The target is a long-chain-fatty-acid–CoA ligase from an unclassified Pseudonocardia, possibly just one domain of the enzyme, and the binder is a nanobody.

Target sequence: MLIYKGYNVYPRELEELLTAIDGVRQAAVVGRPEAVVGERPVAFVVADPEAGLTGDALREQVASRVPPYKRISEVVFVDQLPVTPTGKILKTELKERLSHA

Starting nanobody: QVQLVESGGGLVQAGGSLRLSCAASGSSISDYLMGWYRQAPGKQRELVAVITIRGITHYADSVEGRSTISSDNAKNTVYLQLSSLKPEDTAVYYCNAWNFVKSGDGPAGDYWGQGTQVTVSS

Computed backbone of the complex, before any changes:
């Protein structure tokens, strides 16, 4: 769970919407800390390279299915998601990388 | 880009120990999630251990308590210390470095070494 503009936003809901899009293999949603608004939803996406997906297209498709406060602010394409040896996605590592920027 | 070269593999008796090294060049290992994978003959490659940029470690159940992943930023090198080795630990061990480039339109970096063979005789 993350808080964006005072609302509870559940990454799993956004991840399910993303993975339902043809060409998206995996998705992980984390919060980028922002003053005032809380955490902005940022999606890390593993996509089929032949699908030709863009971050804007993915954001638009999700935005059509959610209220404005659940919209994805940014999409970052990755070759793979970082995991532990037990297969758990390392969302804390994703968050750390966003904060270092 | 980062280049990774593993070393330290070899033939060892069961119950023995080895230290694997992964020397990095081109970029600092402190910018990456560093990991060790292994692939035994006829099996899928499996993640053995990772060390995060903050130094937090995670291990596969199969090596928990028998392995230590560590980093030396001054030498730009990541290590995997293996002890109490079993024949089941026989595999090619690969070093991996993961990071992403902040871009809305490109894939992040995912870099692999060529691997080092570990063979544990019974």
């Amino acid at each position: 769970m993350l808080i964006y503009k005072g609302y509870n936003v559940y990454p799993r809901e956004l991840e399910e919407l993303l993975t339902a899009i043809d060409g998206v293999r995996q998705a992980a949603v984390v919060g980028r800390p922002e003053a005032v608004v809380g955490e902005r939803p940022v999606a890390f996406v593993v996509a089929d390279p032949e699908a030709g997906l863009t971050g804007d297209a993915l954001r638009e498709q999700v935005a059509s299915r959610v209220p404005p406060y659940k919209r994805i602010s940014e999409v970052v394409f990755v070759d793979q998601l970082p995991v532990t040896p037990t297969g758990k996605i390392l969302k804390t590592e994703l968050k750390e990388r966003l904060s270092h920027a | 880009q980062v280049q990774l070269v593993e070393s330290g593999g070899g033939l060892v008796q069961a119950g023995g120990s080895l230290r694997l090294s992964c020397a990095a060049s081109g970029s600092s290992i402190s910018d990456y999630l560093m990991g060790w994978y292994r692939q035994a003959p006829g099996k899928q490659r499996e993640l053995v251990a990772v060390i995060t940029i903050r130094g937090i470690t995670h291990y596969a159940d199969s090596v928990e308590g028998r392995s230590t992943i560590s980093s030396d930023n001054a030498k730009n090198t990541v290590y995997l210390q293996l002890s109490s080795l079993k024949p089941e630990d026989t595999a090619v061990y690969y070093c991996n470095a993961w990071n992403f480039v902040k871009s809305g339109d490109g894939p992040a970096g995912d870099y692999w070494g060529q691997g080092t063979q570990v063979t544990v005789s019974s």

The site combines a loop rich in nonpolar groups, including target residues P82, P85 and L90, with a helix that presents the charged E93, E96 and R97. Numbering runs sequentially along each chain and follows no antibody scheme. All structures and binding effects here are computed estimates that await experimental confirmation. Each round makes replacements in the incumbent, the best nanobody so far.

## Round 1: D31Y/I56H/Y59T

In the binder's CDR1, D31 hydrogen-bonds through its backbone to target R97. In CDR2, I56 has no lasting contact and Y59 only grazes target P85. Under these replacements, predicted affinity goes up, and the variant becomes the incumbent.

Y31 and T59 keep their predecessors' contacts, while H56 rests against target T92 and hydrogen-bonds to E96. The pose also shifts: binder T52 now meets L90 and E93 and bonds to E96, while binder Y32, L33 and L47 lose contacts with R97, P82 and V83, respectively. Better polar pairing around E96 may explain the gain, though no replacement is isolated.

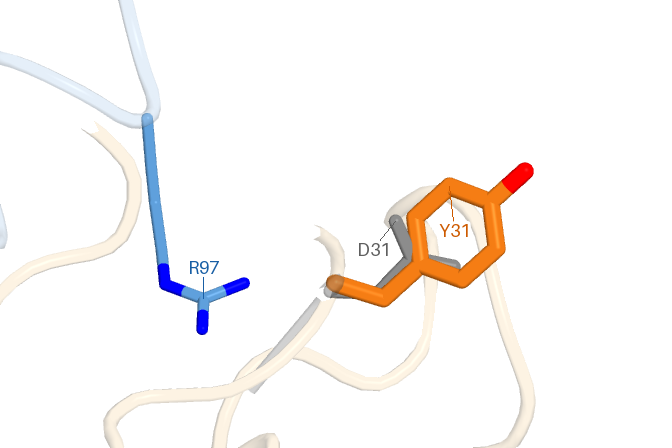
D31Y is shown beside target R97, with the old side chain gray, the new one orange and the target blue. Here and below, any dashes link polar atoms that lie close in one sampled model; only those that persist from model to model count as bonds in the text.

## Round 2: R54G/A108L

R54 in CDR2 lies against target E96 and bonds to it through the backbone, while A108 in CDR3 has no persistent partner. Predicted affinity improves over the incumbent, and both replacements are carried forward.

G54 keeps the backbone bond, and L108 finds no regular partner either. Binder I53 loses a backbone bond to E96, and binder F100 leaves V78. The arginine side chain is evidently dispensable in this variant, but the contacts do not explain the improvement.

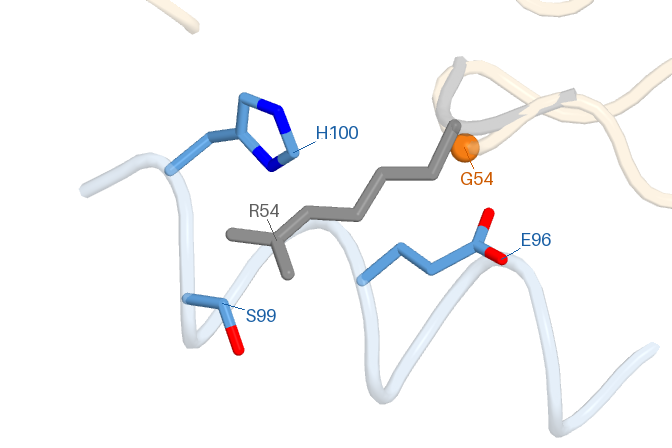
R54G is shown with target E96, S99 and H100.

## Round 3: V50Y/H56K/N99Q

Binder V50 brushes target P85 and L90, H56 meets T92 and bonds to E96, and N99 in CDR3 hydrogen-bonds to R97. For this variant, we'd expect much weaker binding than the incumbent's.

No reliable pose emerges. Tyrosine may crowd the loop, or the longer lysine and glutamine may misplace their hydrogen-bonding groups.

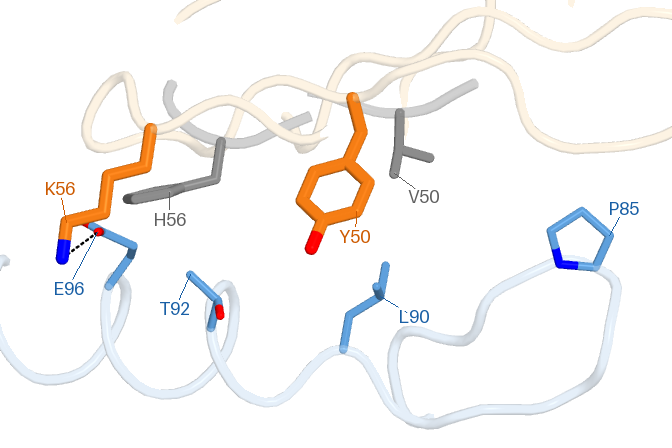
H56K and V50Y are shown with target P85, L90, T92 and E96.

## Round 4: Y32W/H58Y

Y32 in CDR1 barely reaches target R97, while H58 in CDR2 lies against T84, P85 and L90. The predicted binding verdict is favorable, and this variant becomes the incumbent.

W32 remains peripheral. Y58 preserves the loop contacts and adds a hydrogen bond to target T92. A ring that covers nonpolar surface while extending a hydroxyl to a polar neighbor is a plausible source of the gain, although W32 may contribute.

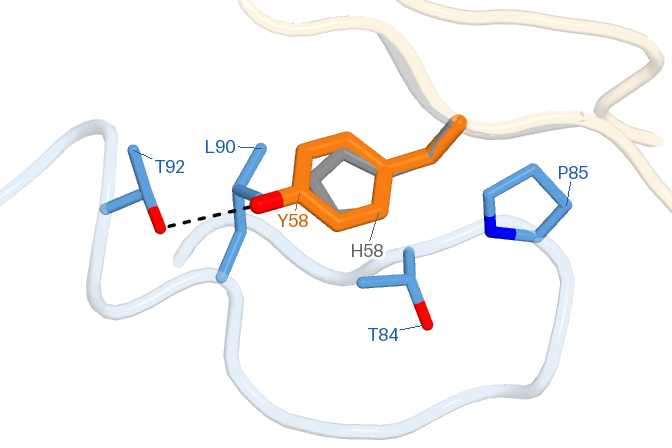
H58Y is shown with target T84, P85, L90 and T92.

## Round 5: T52Y/F100W

Binder T52 contacts target L90 and E93 and bonds to E96, while F100 nestles among P82, E93, L94 and R97. Under these replacements, predicted affinity falls sharply.

The variant cannot be placed with confidence. Both replacements add bulk where the existing residue already has close neighbors, so crowding is a reasonable inference.

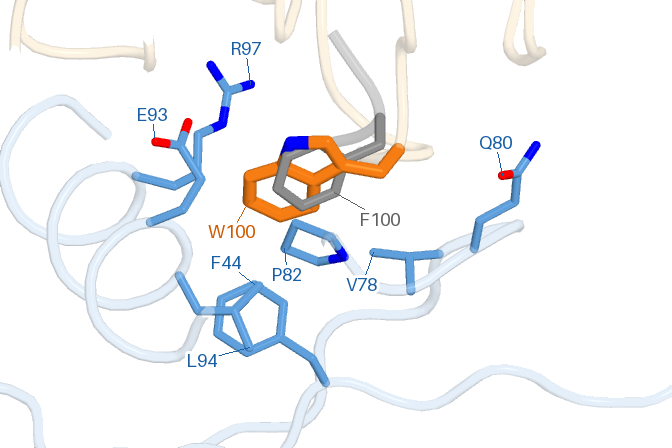
F100W is shown with target F44, V78, Q80, P82, E93, L94 and R97.

## Round 6: I53Q/Y58A

Binder I53 lies along target E93, E96, R97 and H100, with a backbone bond to E93. Y58 covers the loop and bonds to T92. Predicted affinity is greatly diminished versus the incumbent.

The modelled pose is uncertain. Alanine removes the ring and hydroxyl, and glutamine may suit the helix less well than isoleucine, since even charged residues offer nonpolar stems for packing.

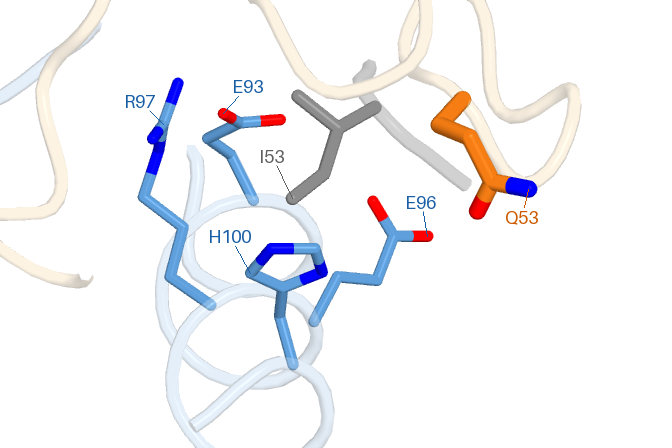
I53Q, laid onto the earlier pose, is shown with target E93, E96, R97 and H100.

## Round 7: Y58F/W98Y

Binder Y58 bonds to target T92 and rests on the loop, while W98 in CDR3 lies across Q80, L81 and P82. We'd expect this variant to bind more weakly than the incumbent.

F58 keeps the packing and touches T92 but cannot hydrogen-bond to it. Y98 trades tryptophan's packing for a bond to the Q80 backbone and another from its own backbone to R97. These bonds apparently fail to repay the missing hydroxyl, the smaller ring or both.

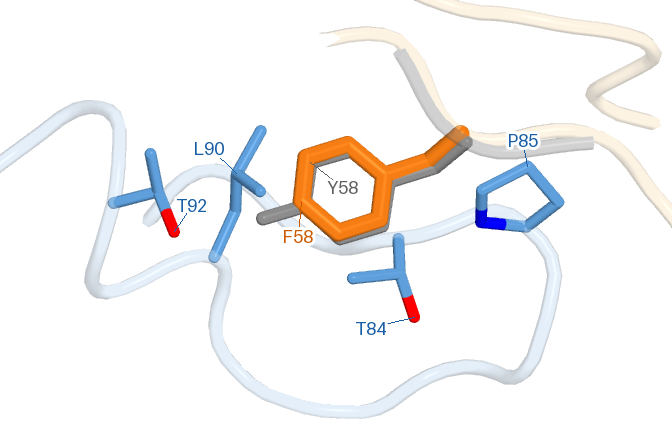
Y58F is shown with target T84, P85, L90 and T92.

## Round 8: L33T/W98L

L33 in CDR1 contacts target L90 and E93, and binder W98 spans Q80 to P82. The predicted verdict on binding is unfavorable.

T33 bonds to E93 and R97 but leaves L90. L98 retains Q80 and P82, loses L81 and gains a backbone bond to R97. Binder L47 also picks up V83 and T84, and binder D110 bonds to Q80. As in round 7, new hydrogen bonds do not seem to offset lost nonpolar packing, perhaps because they must compete with water.

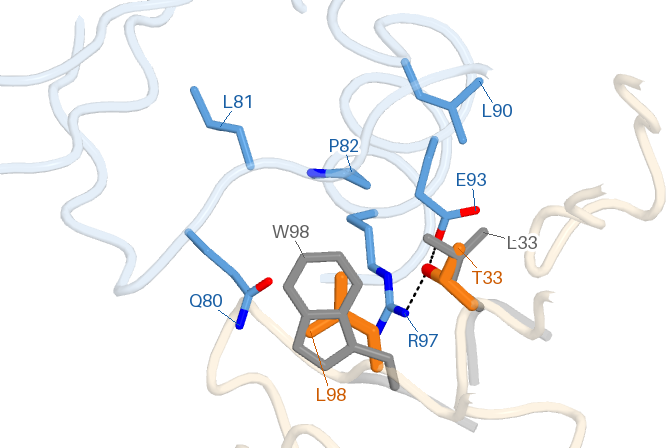
W98L and L33T are shown with target Q80, L81, P82, L90, E93 and R97.

## Round 9: G54N/Y58K/N99Y

Binder G54 bonds through its backbone to target E96, Y58 sits on the loop, and N99 bonds to R97. Under these replacements, computed affinity drops steeply.

No convincing complex forms in the prediction. Lysine puts a charge where a ring covered P85 and L90, and tyrosine may be too large to reproduce asparagine's bond.

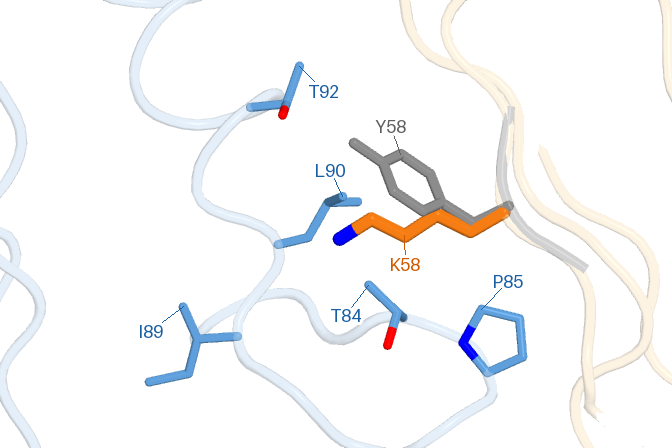
Y58K, laid onto the earlier pose, is shown with target T84, P85, I89, L90 and T92.

## Round 10: T52V/N99D

Binder T52 and N99 hydrogen-bond to target E96 and R97, respectively. Predicted affinity is far below the incumbent's.

Both replacements nearly preserve shape, yet the pose becomes unreliable. Valine lacks threonine's hydroxyl. Aspartate could in principle pair with R97, but it loses the amide's hydrogen-bond donor and brings negative charge toward a helix that also carries glutamates. Either change could be responsible.

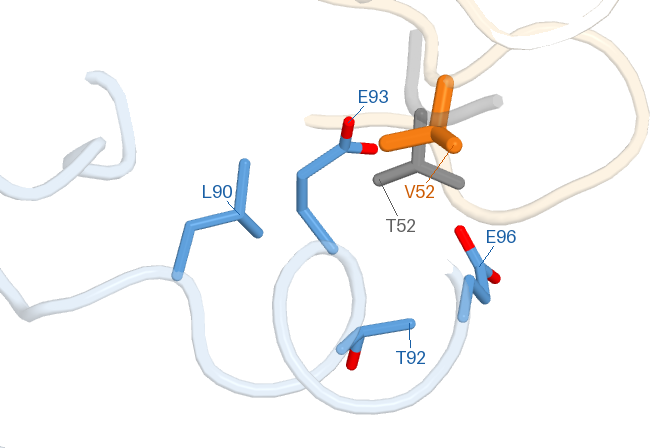
T52V, laid onto the earlier pose, is shown with target L90, T92, E93 and E96.

## Round 11: N99Y/F100L

Binder N99 and F100 both engage target R97, and F100 also reaches P82, E93 and L94. We'd expect far weaker binding than the incumbent's.

The placement is unresolved. Leucine may fill the space between loop and helix less well than a flat ring, although N99Y also appears in the poorly performing round 9 variant.

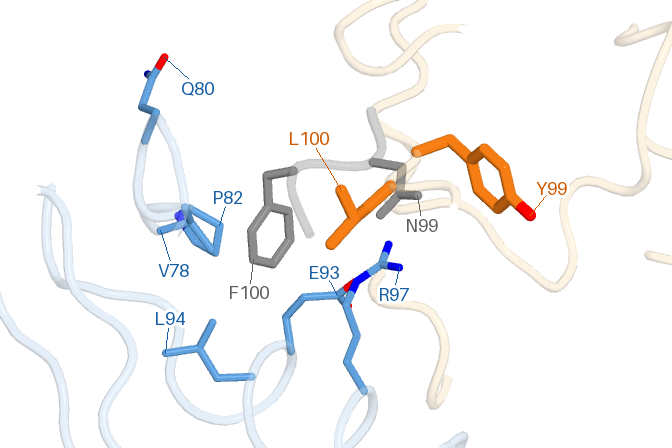
F100L and N99Y, laid onto the earlier pose, are shown with target V78, Q80, P82, E93, L94 and R97.

## Round 12: H56L/N99D

Binder H56 touches target T92 and bonds to E96, while N99 bonds to R97. The predicted verdict is strongly unfavorable.

There is no dependable pose to inspect. Leucine cannot supply histidine's hydrogen bond, but the recurring N99D could equally account for the loss.

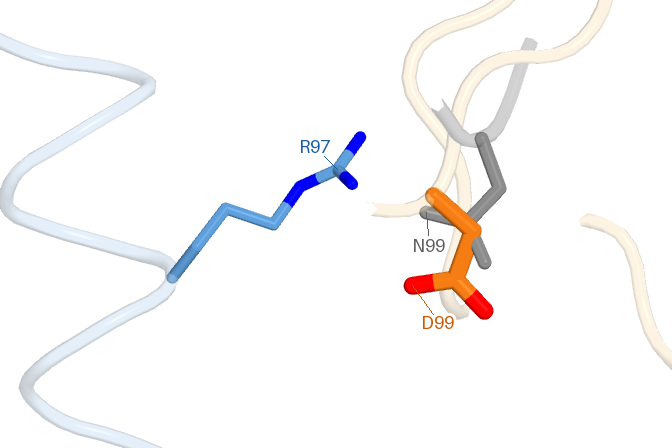
N99D is shown with target R97.

## Round 13: Y58G/N99D

Binder Y58 contacts target T84, P85, L90 and T92, and N99 pairs with R97. Under these replacements, predicted affinity goes down markedly.

The nanobody finds no well-defined position. Glycine removes the entire side chain covering the loop, probably compounding any cost of aspartate.

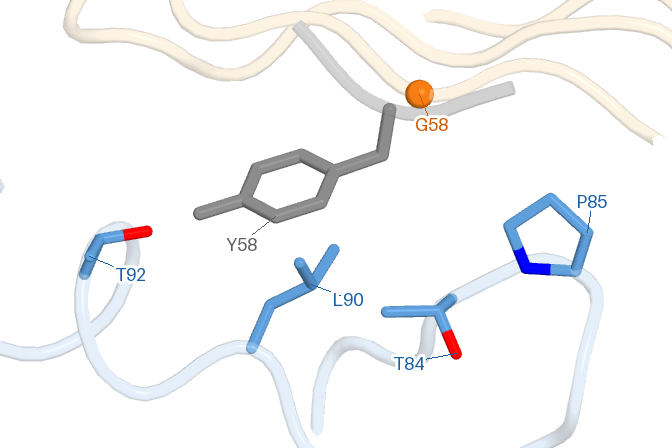
Y58G is shown with target T84, P85, L90 and T92.

## Round 14: N99L/F100I

Binder N99 supplies a hydrogen bond to target R97, and F100 bridges P82 and the helix. Computed affinity is much reduced from the incumbent's.

The pose is again doubtful. Leucine has roughly asparagine's shape without its polarity, and branched isoleucine may fit poorly where a ring lay.

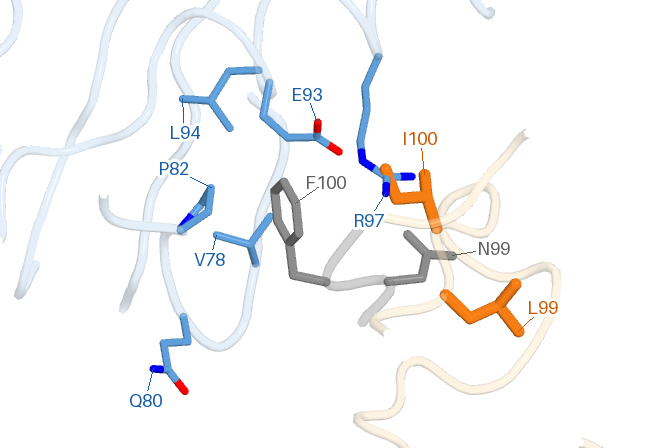
F100I and N99L, laid onto the earlier pose, are shown with target V78, Q80, P82, E93, L94 and R97.

## Round 15: G54F/N99K

Binder G54 meets target E96 through its backbone, and N99 bonds to R97. We'd expect this variant to bind much more weakly than the incumbent.

No credible arrangement is predicted, and lysine may be repelled by R97. Bulk alone at position 54 is a less persuasive explanation, since arginine occupies it in earlier designs.

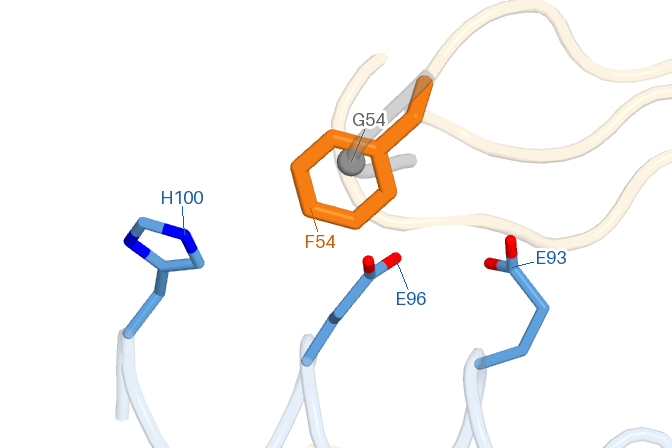
G54F is shown with target E93, E96 and H100.

## Round 16: L33D/H56T/Y58G

Binder L33 lies against target L90 and E93, H56 bonds to E96, and Y58 covers the loop. The predicted verdict is heavily unfavorable.

The complex cannot be modelled reliably. Aspartate probably repels E93, threonine may fall short of E96, and glycine gives up the loop packing.

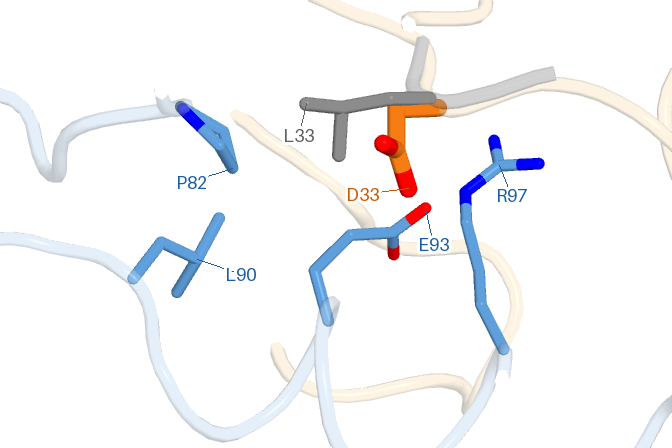
L33D, laid onto the earlier pose, is shown with target P82, L90, E93 and R97.

## The resulting design

The best design is the round 4 incumbent, D31Y/Y32W/R54G/I56H/H58Y/Y59T/A108L. It is predicted to bind far better than the start, with moderate confidence in its interface.

Final nanobody: QVQLVESGGGLVQAGGSLRLSCAASGSSISYWLMGWYRQAPGKQRELVAVITIGGHTYTADSVEGRSTISSDNAKNTVYLQLSSLKPEDTAVYYCNAWNFVKSGDGPLGDYWGQGTQVTVSS

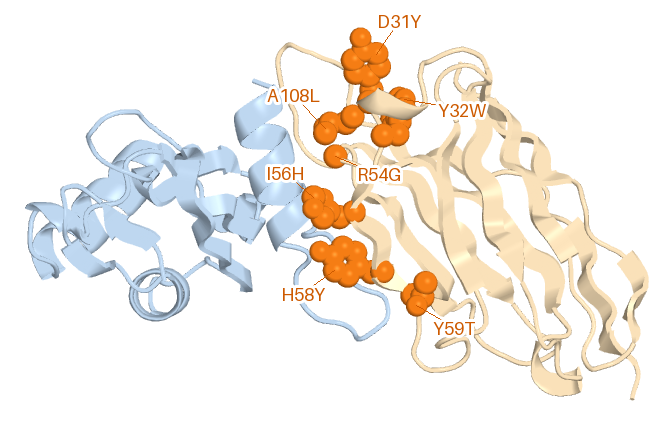
The final complex shows the target in pale blue, the binder in pale orange and the side chains that differ from the start as orange spheres.

## What the target wants

The predictions favor broad nonpolar packing on the loop: binder W98 over target Q80 to P82, F100 between P82 and the helix, and Y58 over P85 and L90, with its hydroxyl reaching T92. Binder L33 and I53 add aliphatic packing at L90 and along the helix, respectively.

On the helix, they favor compact hydrogen-bonding partners, with binder T52 and H56 at target E96 and binder N99 at R97. Binder positions 31 and 54 contribute through their backbones, and glycine suffices at 54.

The predictions argue against stripping the ring from position 58, shrinking W98, enlarging T52 or F100, and placing an acid beside target E93. Every variant that replaces N99 fares much worse, making asparagine the prudent choice. Because replacements always come in groups, each of these preferences remains an inference.